# Fitting a nanobody to an OmpR/PhoB-type domain

The target, from an Actinomycetes OmpR/PhoB-type domain-containing protein: MRVRLLGALEVLDDDGAPVAVAGARVRALLAVLALQPGRLVPADRLVDALWEDGPPANAANALQTLVKRLRAALGRSGAVLWRDGGYVLGVERRRSTPTCSPH

The starting nanobody, numbered sequentially along its chain: QVQLQESGGGLVQPGGSLRLSCAASGRTSSIEFTSWFRQAPGKEREFVAVAIFSSGRVFYADSVQGRFTVSRDDAKNTVYLQMNSLKPEDTAVYYCAILEFSRSGVFSAYWGQGTQVTVSS

Backbone model:
Amino acid sequence: MRVRLLGALEVLDDDGAPVAVAGARVRALLAVLALQPGRLVPADRLVDALWEDGPPANAANALQTLVKRLRAALGRSGAVLWRDGGYVLGVERRRSTPTCSPH
Amino acid sequence: QVQLQESGGGLVQPGGSLRLSCAASGRTSSIEFTSWFRQAPGKEREFVAVAIFSSGRVFYADSVQGRFTVSRDDAKNTVYLQMNSLKPEDTAVYYCAILEFSRSGVFSAYWGQGTQVTVSS
């Protein structure tokens, strides 16, 4: 999974083919993460961005559901990582020591 | 194709204001997202704001919350960034972006060339 930022931002699979994302809220999630590739976006900020009428009753689970759908669309669970109370769109260039947490 | 032109940058004293414009031309009338980001010399690009049209919300970076405001003029296909209470730390090249998904759901983002904002006494 690659994210390119030189004049255009594209989300491509490992073969260089475009990745398709369905669903308005899942698209919004990708847009917010892709604007800050390799940087953590706190979960509460994502909830604020994605639900205009305020957070759902179980905001953490609702966000996790959107993240699962995004991971499925990207074809790799490691493309979206959980870290320190937030999510980050993964960087493929160098492998760091990831913190594996259920989420 | 969408073409973007940022304008309105310049030199301003601390505490001053600028309004940046992002004029979009091209064939997309179904823009789902617009955003602003900035890059200072020697630093990584920093998220400034994103407008999410499906929800009607604008999400701001903490560093600019309460000082910057995004607005639109739908008739002119133009997005604005009103920057108030400017600080030297706001010095950067500012970019607007349009984020879109094709009919098949393929994500694309386009950047303009940027406009320089310099906050200095």

The site centred on a largely hydrophobic target helix, running from Arg27 to Leu35. The nanobody's CDR2 reached the neighbouring stretch from Arg45 to Glu52, while CDR3 lay along the strand at Leu9 and the loop from Pro18 to Val21.

All structures and binding outcomes here are predictions, with no experiments behind them. Swaps were always in the nanobody, and the residues they touched belong to the target.

## Design 1

The swaps were serine 35 to aspartate, arginine 57 to leucine and glycine 105 to tyrosine. The old residues touched Leu35, Glu52 and Val21 respectively, the last through a backbone hydrogen bond. Compared with the start, this was a weaker predicted binder. No reliable pose emerged, though a carboxylate beside leucine is a plausible liability.

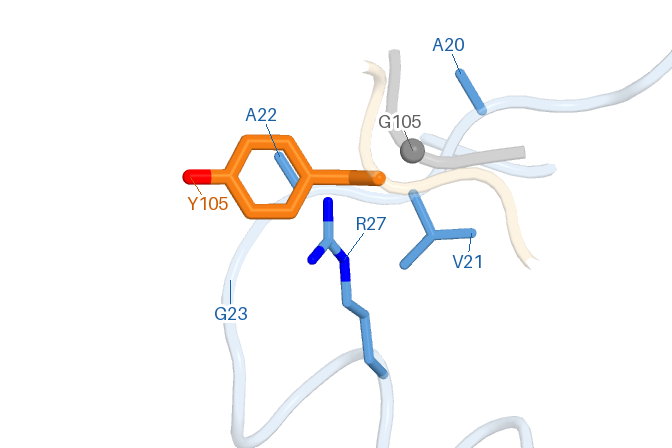
Glycine 105 to tyrosine, overlaid on the earlier pose near Val21 and Arg27, with the old side chain gray, the new orange and target residues blue. Dashes in these pictures mark polar contacts in a single prediction; the text counts only contacts that most of the models share.

## Design 2

Serine 55, against Glu52, went to histidine, and alanine 109, backbone-bonded to Leu9, went to valine. Predicted binding went up, making this the working design. His55 also reached Leu50, and Val109 packed against Leu9 while keeping the bond. Either larger side chain may have helped by covering a leucine.

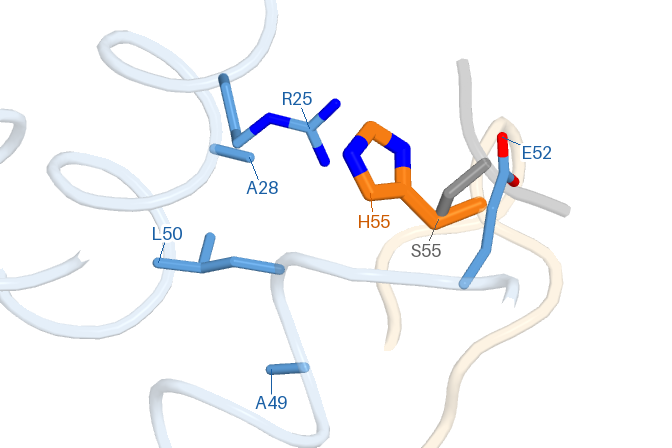
Serine 55 to histidine, near Leu50 and Glu52.

## Design 3

Next came isoleucine 52 to methionine and phenylalanine 59 to glutamine. Both old residues rested on Val32 and Ala49, with Ile52 also on Ala28 and Phe59 on Arg45. The pair likely disfavored complex formation. The model could not place the nanobody confidently; perhaps flexible side chains fitted this patch poorly.

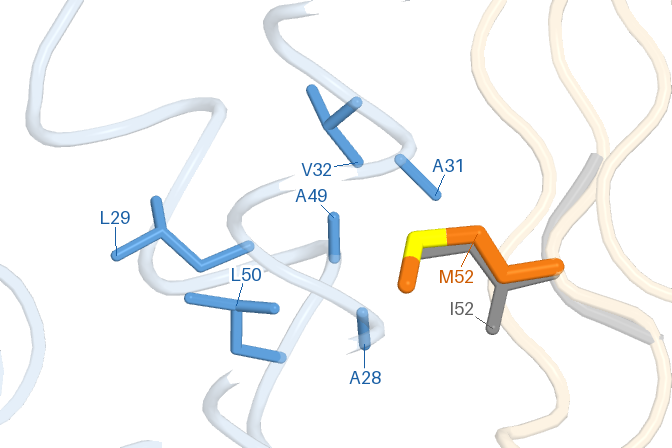
Isoleucine 52 to methionine, overlaid on the earlier pose near Ala28, Val32 and Ala49.

## Design 4

Phenylalanine 33 and threonine 34 both went to asparagine, and phenylalanine 101 to valine. Phe33 had covered Ala28 and Ala31, Thr34 grazed Leu35, and Phe101 lay on Arg27 and Leu30. I'd call this a heavy loser for predicted binding. The pose was uncertain, but polar amides may suit this nonpolar helix badly.

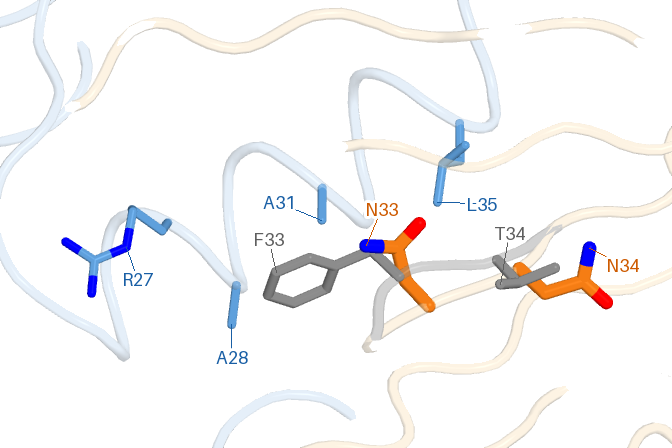
Phenylalanine 33 and threonine 34 to asparagine, near Ala28, Ala31 and Leu35.

## Design 5

This design changed alanine 97 to serine, isoleucine 98 to valine and phenylalanine 101 to arginine. The first two only brushed Leu35, while Phe101 covered Arg27 and Leu30. The variant was a much weaker predicted binder than the working design. With no dependable pose, repulsion between the new arginine and the target's Arg27 remains a guess.

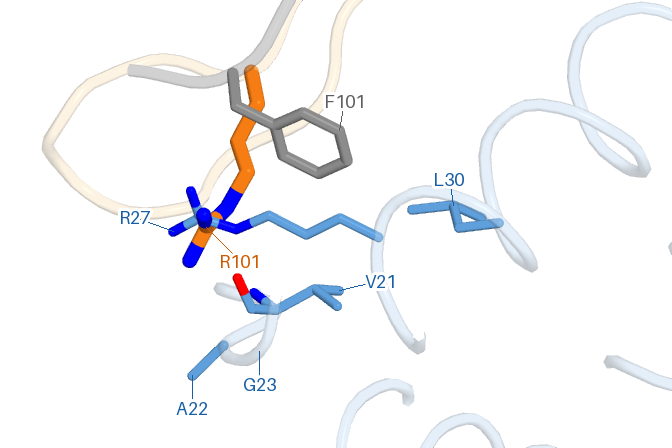
Phenylalanine 101 to arginine, overlaid on the earlier pose near Arg27 and Leu30.

## Design 6

Histidine 55, on Leu50 and Glu52, went to threonine, and valine 106, on Pro18, went to aspartate. Computed binding went down. Thr55 only grazed Ala49 and Glu52, and Asp106 hardly reached Pro18 and Ala20. That nonpolar loop probably offered a carboxylate little compensation for shedding water.

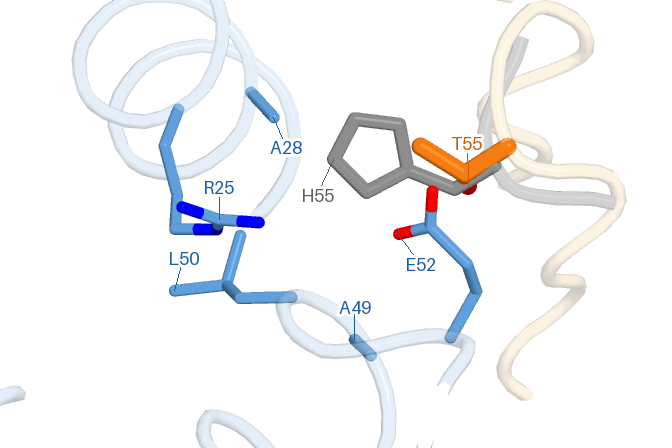
Histidine 55 to threonine, near Ala49, Leu50 and Glu52.

## Design 7

Here phenylalanine 33 to glycine accompanied histidine 55 to threonine, replacing side chains that lay on Ala28 and Ala31, and on Leu50 and Glu52. The combination likely favored complex formation by a wide margin, and it became the working design.

Thr55 hydrogen-bonded to the Ala49 backbone and packed on Leu50. Gly33 merely brushed Leu35, while the nanobody's Ile52 gained contact with Ala31. Removing the ring may have let CDR2 settle, since the same threonine made no such bond in design 6. Neither swap was tested alone, however.

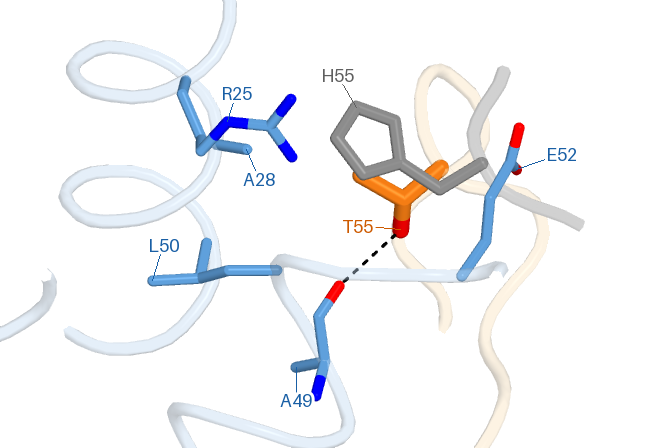
Histidine 55 to threonine, with Ala28, Ala49 and Leu50.

## Design 8

The swaps were serine 54 to aspartate and phenylalanine 59 to valine. Ser54 skimmed Ala28 and Glu52, and Phe59 packed against Arg45, Asp48 and Ala49. I'd call the pair a big loser for modelled binding. Val59 kept those partners, but Asp54 sat near the acidic Glu52, and the nanobody's own Arg45 approached the target's Arg39. Like-charge repulsion may have contributed.

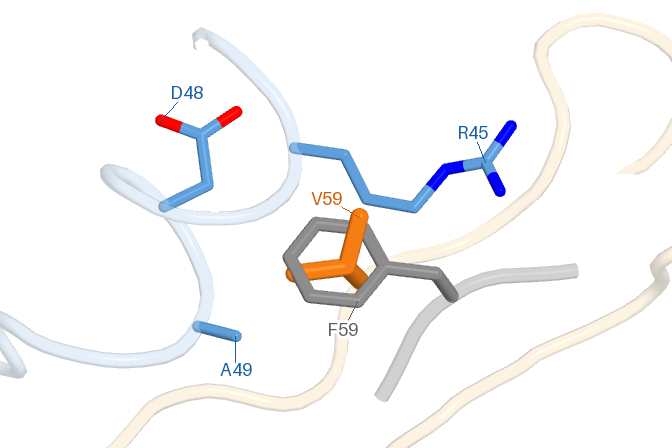
Phenylalanine 59 to valine, beside Arg45, Asp48 and Ala49.

## Design 9

Phenylalanine 101 went to serine and phenylalanine 107 to arginine. Both rings had touched Leu30, with Phe101 also on Arg27 and Phe107 on Val11. The result was a weaker predicted binder than the working design. Ser101 made no lasting contact, and Arg107 gained a backbone bond to Val11 but came close to Arg27. Uncovering Leu30 while pairing positive charges probably outweighed that bond.

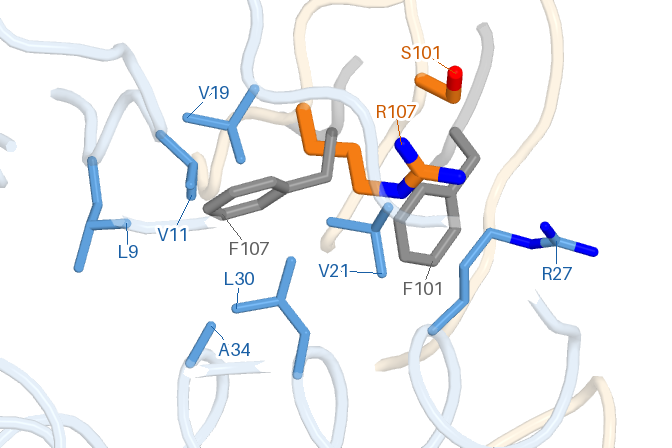
Phenylalanine 101 to serine and phenylalanine 107 to arginine, around Val11, Arg27 and Leu30.

## Design 10

Phenylalanine 59, on Arg45, Asp48 and Ala49, went to asparagine, and phenylalanine 101, on Arg27 and Leu30, went to alanine. Predicted binding stayed about level, and the working design was kept. Asn59 retained only Arg45, and Ala101 scarcely reached Arg27. However, the nanobody's Glu32 formed a salt bridge with Arg27, and its Phe107 packed there too, which may have offset the missing rings.

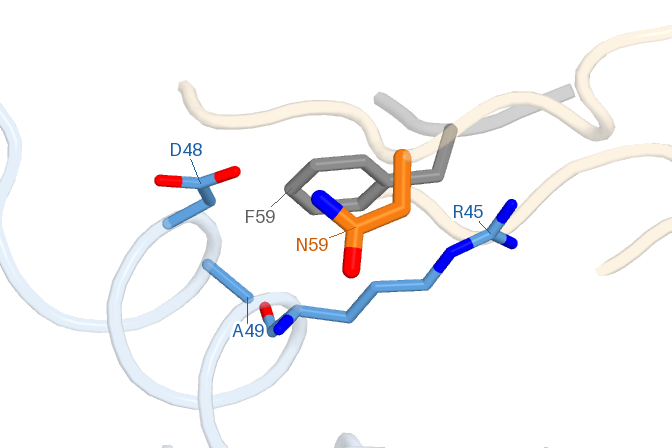
Phenylalanine 59 to asparagine, beside Arg45, Asp48 and Ala49.

## Design 11

This design combined threonine 34 to methionine, valine 106 to aspartate and serine 108 to alanine. Val106 sat on Pro18 and Ala20, while Thr34 brushed Leu35 and Ser108 brushed Leu9 and Glu10. The set likely disfavored complex formation. Met34 stayed peripheral, Ala108 lost touch, and Asp106 only skimmed Val19 and Ala20, again suggesting that this loop prefers hydrocarbon.

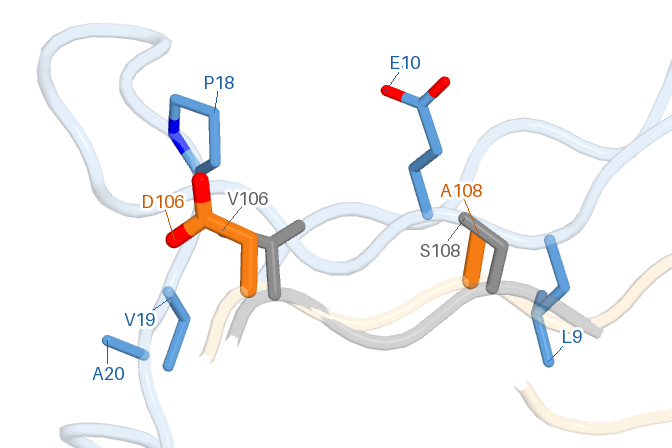
Valine 106 to aspartate and serine 108 to alanine, near Glu10, Pro18 and Ala20.

## Design 12

Glycine 33, just touching Leu35, went to asparagine, and phenylalanine 101, on Arg27 and Leu30, went to glycine. I'd call this a severe loser for predicted binding. No convincing pose was found. Asn33 had also featured in design 4, and Gly101 may have loosened CDR3, but the effects cannot be separated.

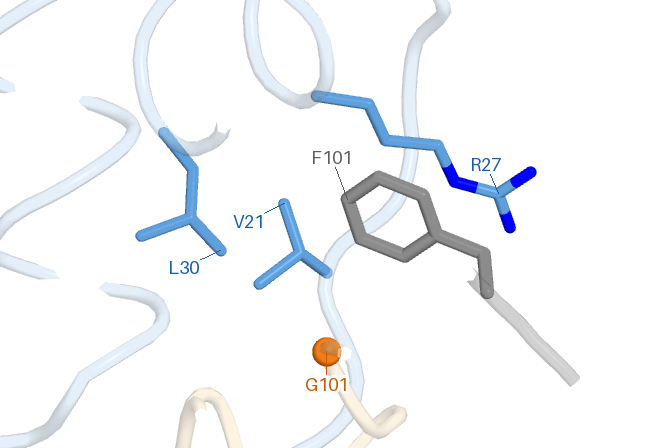
Phenylalanine 101 to glycine, overlaid on the earlier pose near Arg27 and Leu30.

## Design 13

The swaps were alanine 51 to proline, isoleucine 52 to leucine and leucine 99 to methionine. Ala51 grazed Leu35, Ile52 covered Ala28, Ala31 and Val32, and Leu99 covered Ala31 and Leu35. This variant was a far weaker predicted binder than the working design. Its placement was unresolved; proline may have distorted the strand entering CDR2.

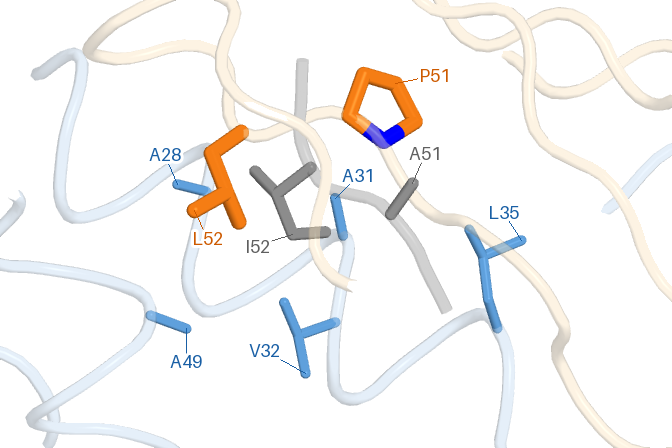
Alanine 51 to proline and isoleucine 52 to leucine, near Ala28, Val32 and Leu35.

## Design 14

Threonine 34, at the edge of Leu35, went to methionine, and glycine 105, backbone-bonded to Val21, went to tyrosine. Modelled binding went down. Met34 still only brushed Leu35, while Tyr105 kept the bond and added packing on Arg27. The nanobody's Val50 and Ile52 lost Gln36 and Ala28 respectively, but the contacts do not clearly explain the decline.

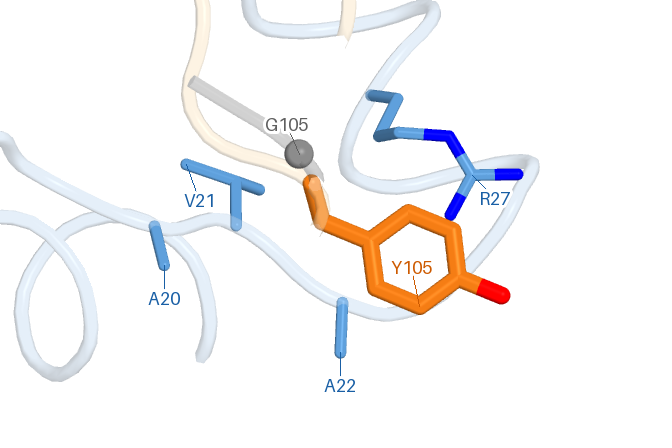
Glycine 105 to tyrosine, near Val21 and Arg27.

## Design 15

Threonine 34 went to histidine, glycine 56 to arginine and valine 106 to isoleucine. Thr34 had grazed Leu35, Gly56 had no regular partner, and Val106 lay on Pro18 and Ala20. Together they likely favored complex formation, and all were carried forward.

Ile106 added Val19 to its contacts, Arg56 lightly touched Glu52, and His34 made no stable contact. The nanobody's Phe37 and Phe47 took up packing on Leu35 as its Ser35 let go. Fuller hydrophobic cover and a complementary charge could both have helped.

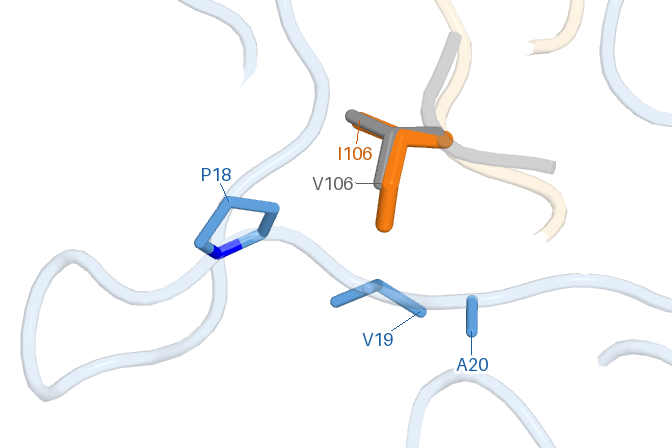
Valine 106 to isoleucine, against Pro18, Val19 and Ala20.

## Design 16

Serine 35, brushing Leu35, went to phenylalanine, and isoleucine 106, spanning Pro18 to Ala20, went to tryptophan. I'd call the pair a major loser for predicted binding. There was no trustworthy pose, and either ring may have been too bulky.

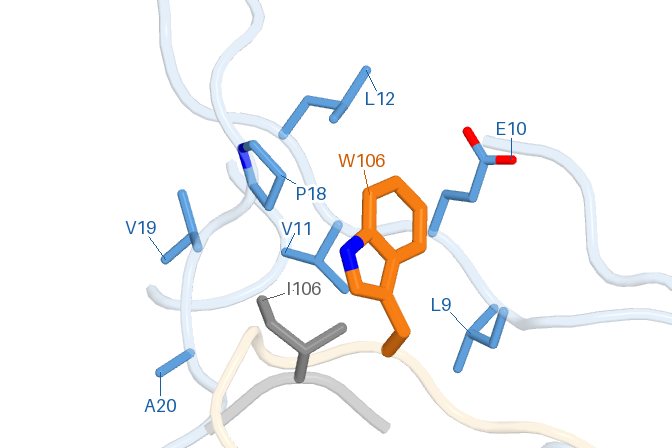
Isoleucine 106 to tryptophan, near Pro18, Val19 and Ala20.

## What this target wants

Design 15 was the best overall, with a confidently modelled interface and much stronger predicted binding than the start. It carried Gly33, His34, Thr55, Arg56, Ile106 and Val109.

Its sequence: QVQLQESGGGLVQPGGSLRLSCAASGRTSSIEGHSWFRQAPGKEREFVAVAIFSTRRVFYADSVQGRFTVSRDDAKNTVYLQMNSLKPEDTAVYYCAILEFSRSGIFSVYWGQGTQVTVSS

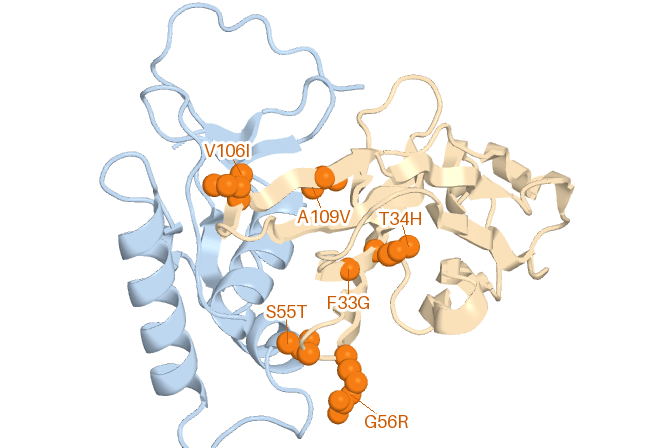
The final complex, with the target pale blue, the nanobody pale orange and changed side chains as orange spheres.

The predictions favor hydrophobic cover of the central helix. The nanobody's Phe37, Phe47, Val50 and Leu99 surrounded Leu35, its Ile52 met Ala28 and Val32, and its Phe107 covered Leu9, Ala31 and Ala34. Its Phe59 and Phe101 also packed well, though design 10 suggested that their loss can be compensated.

Along CDR3, the models favor backbone bonds from Gly105 to the target's Val21 and from Val109 to its Leu9, with branched aliphatic side chains at 106 and 109. On the other flank, they favor Thr55 (paired with Gly33) and Arg57 bonding to the target's backbone, and the nanobody's Asp62 pairing with the target's Arg45.

They argue against aspartate at 54 or 106, arginine at 101 or 107, asparagine at 33, and bulky rings at 35, 105 or 106. Every design changed several residues at once, so these preferences remain inferences.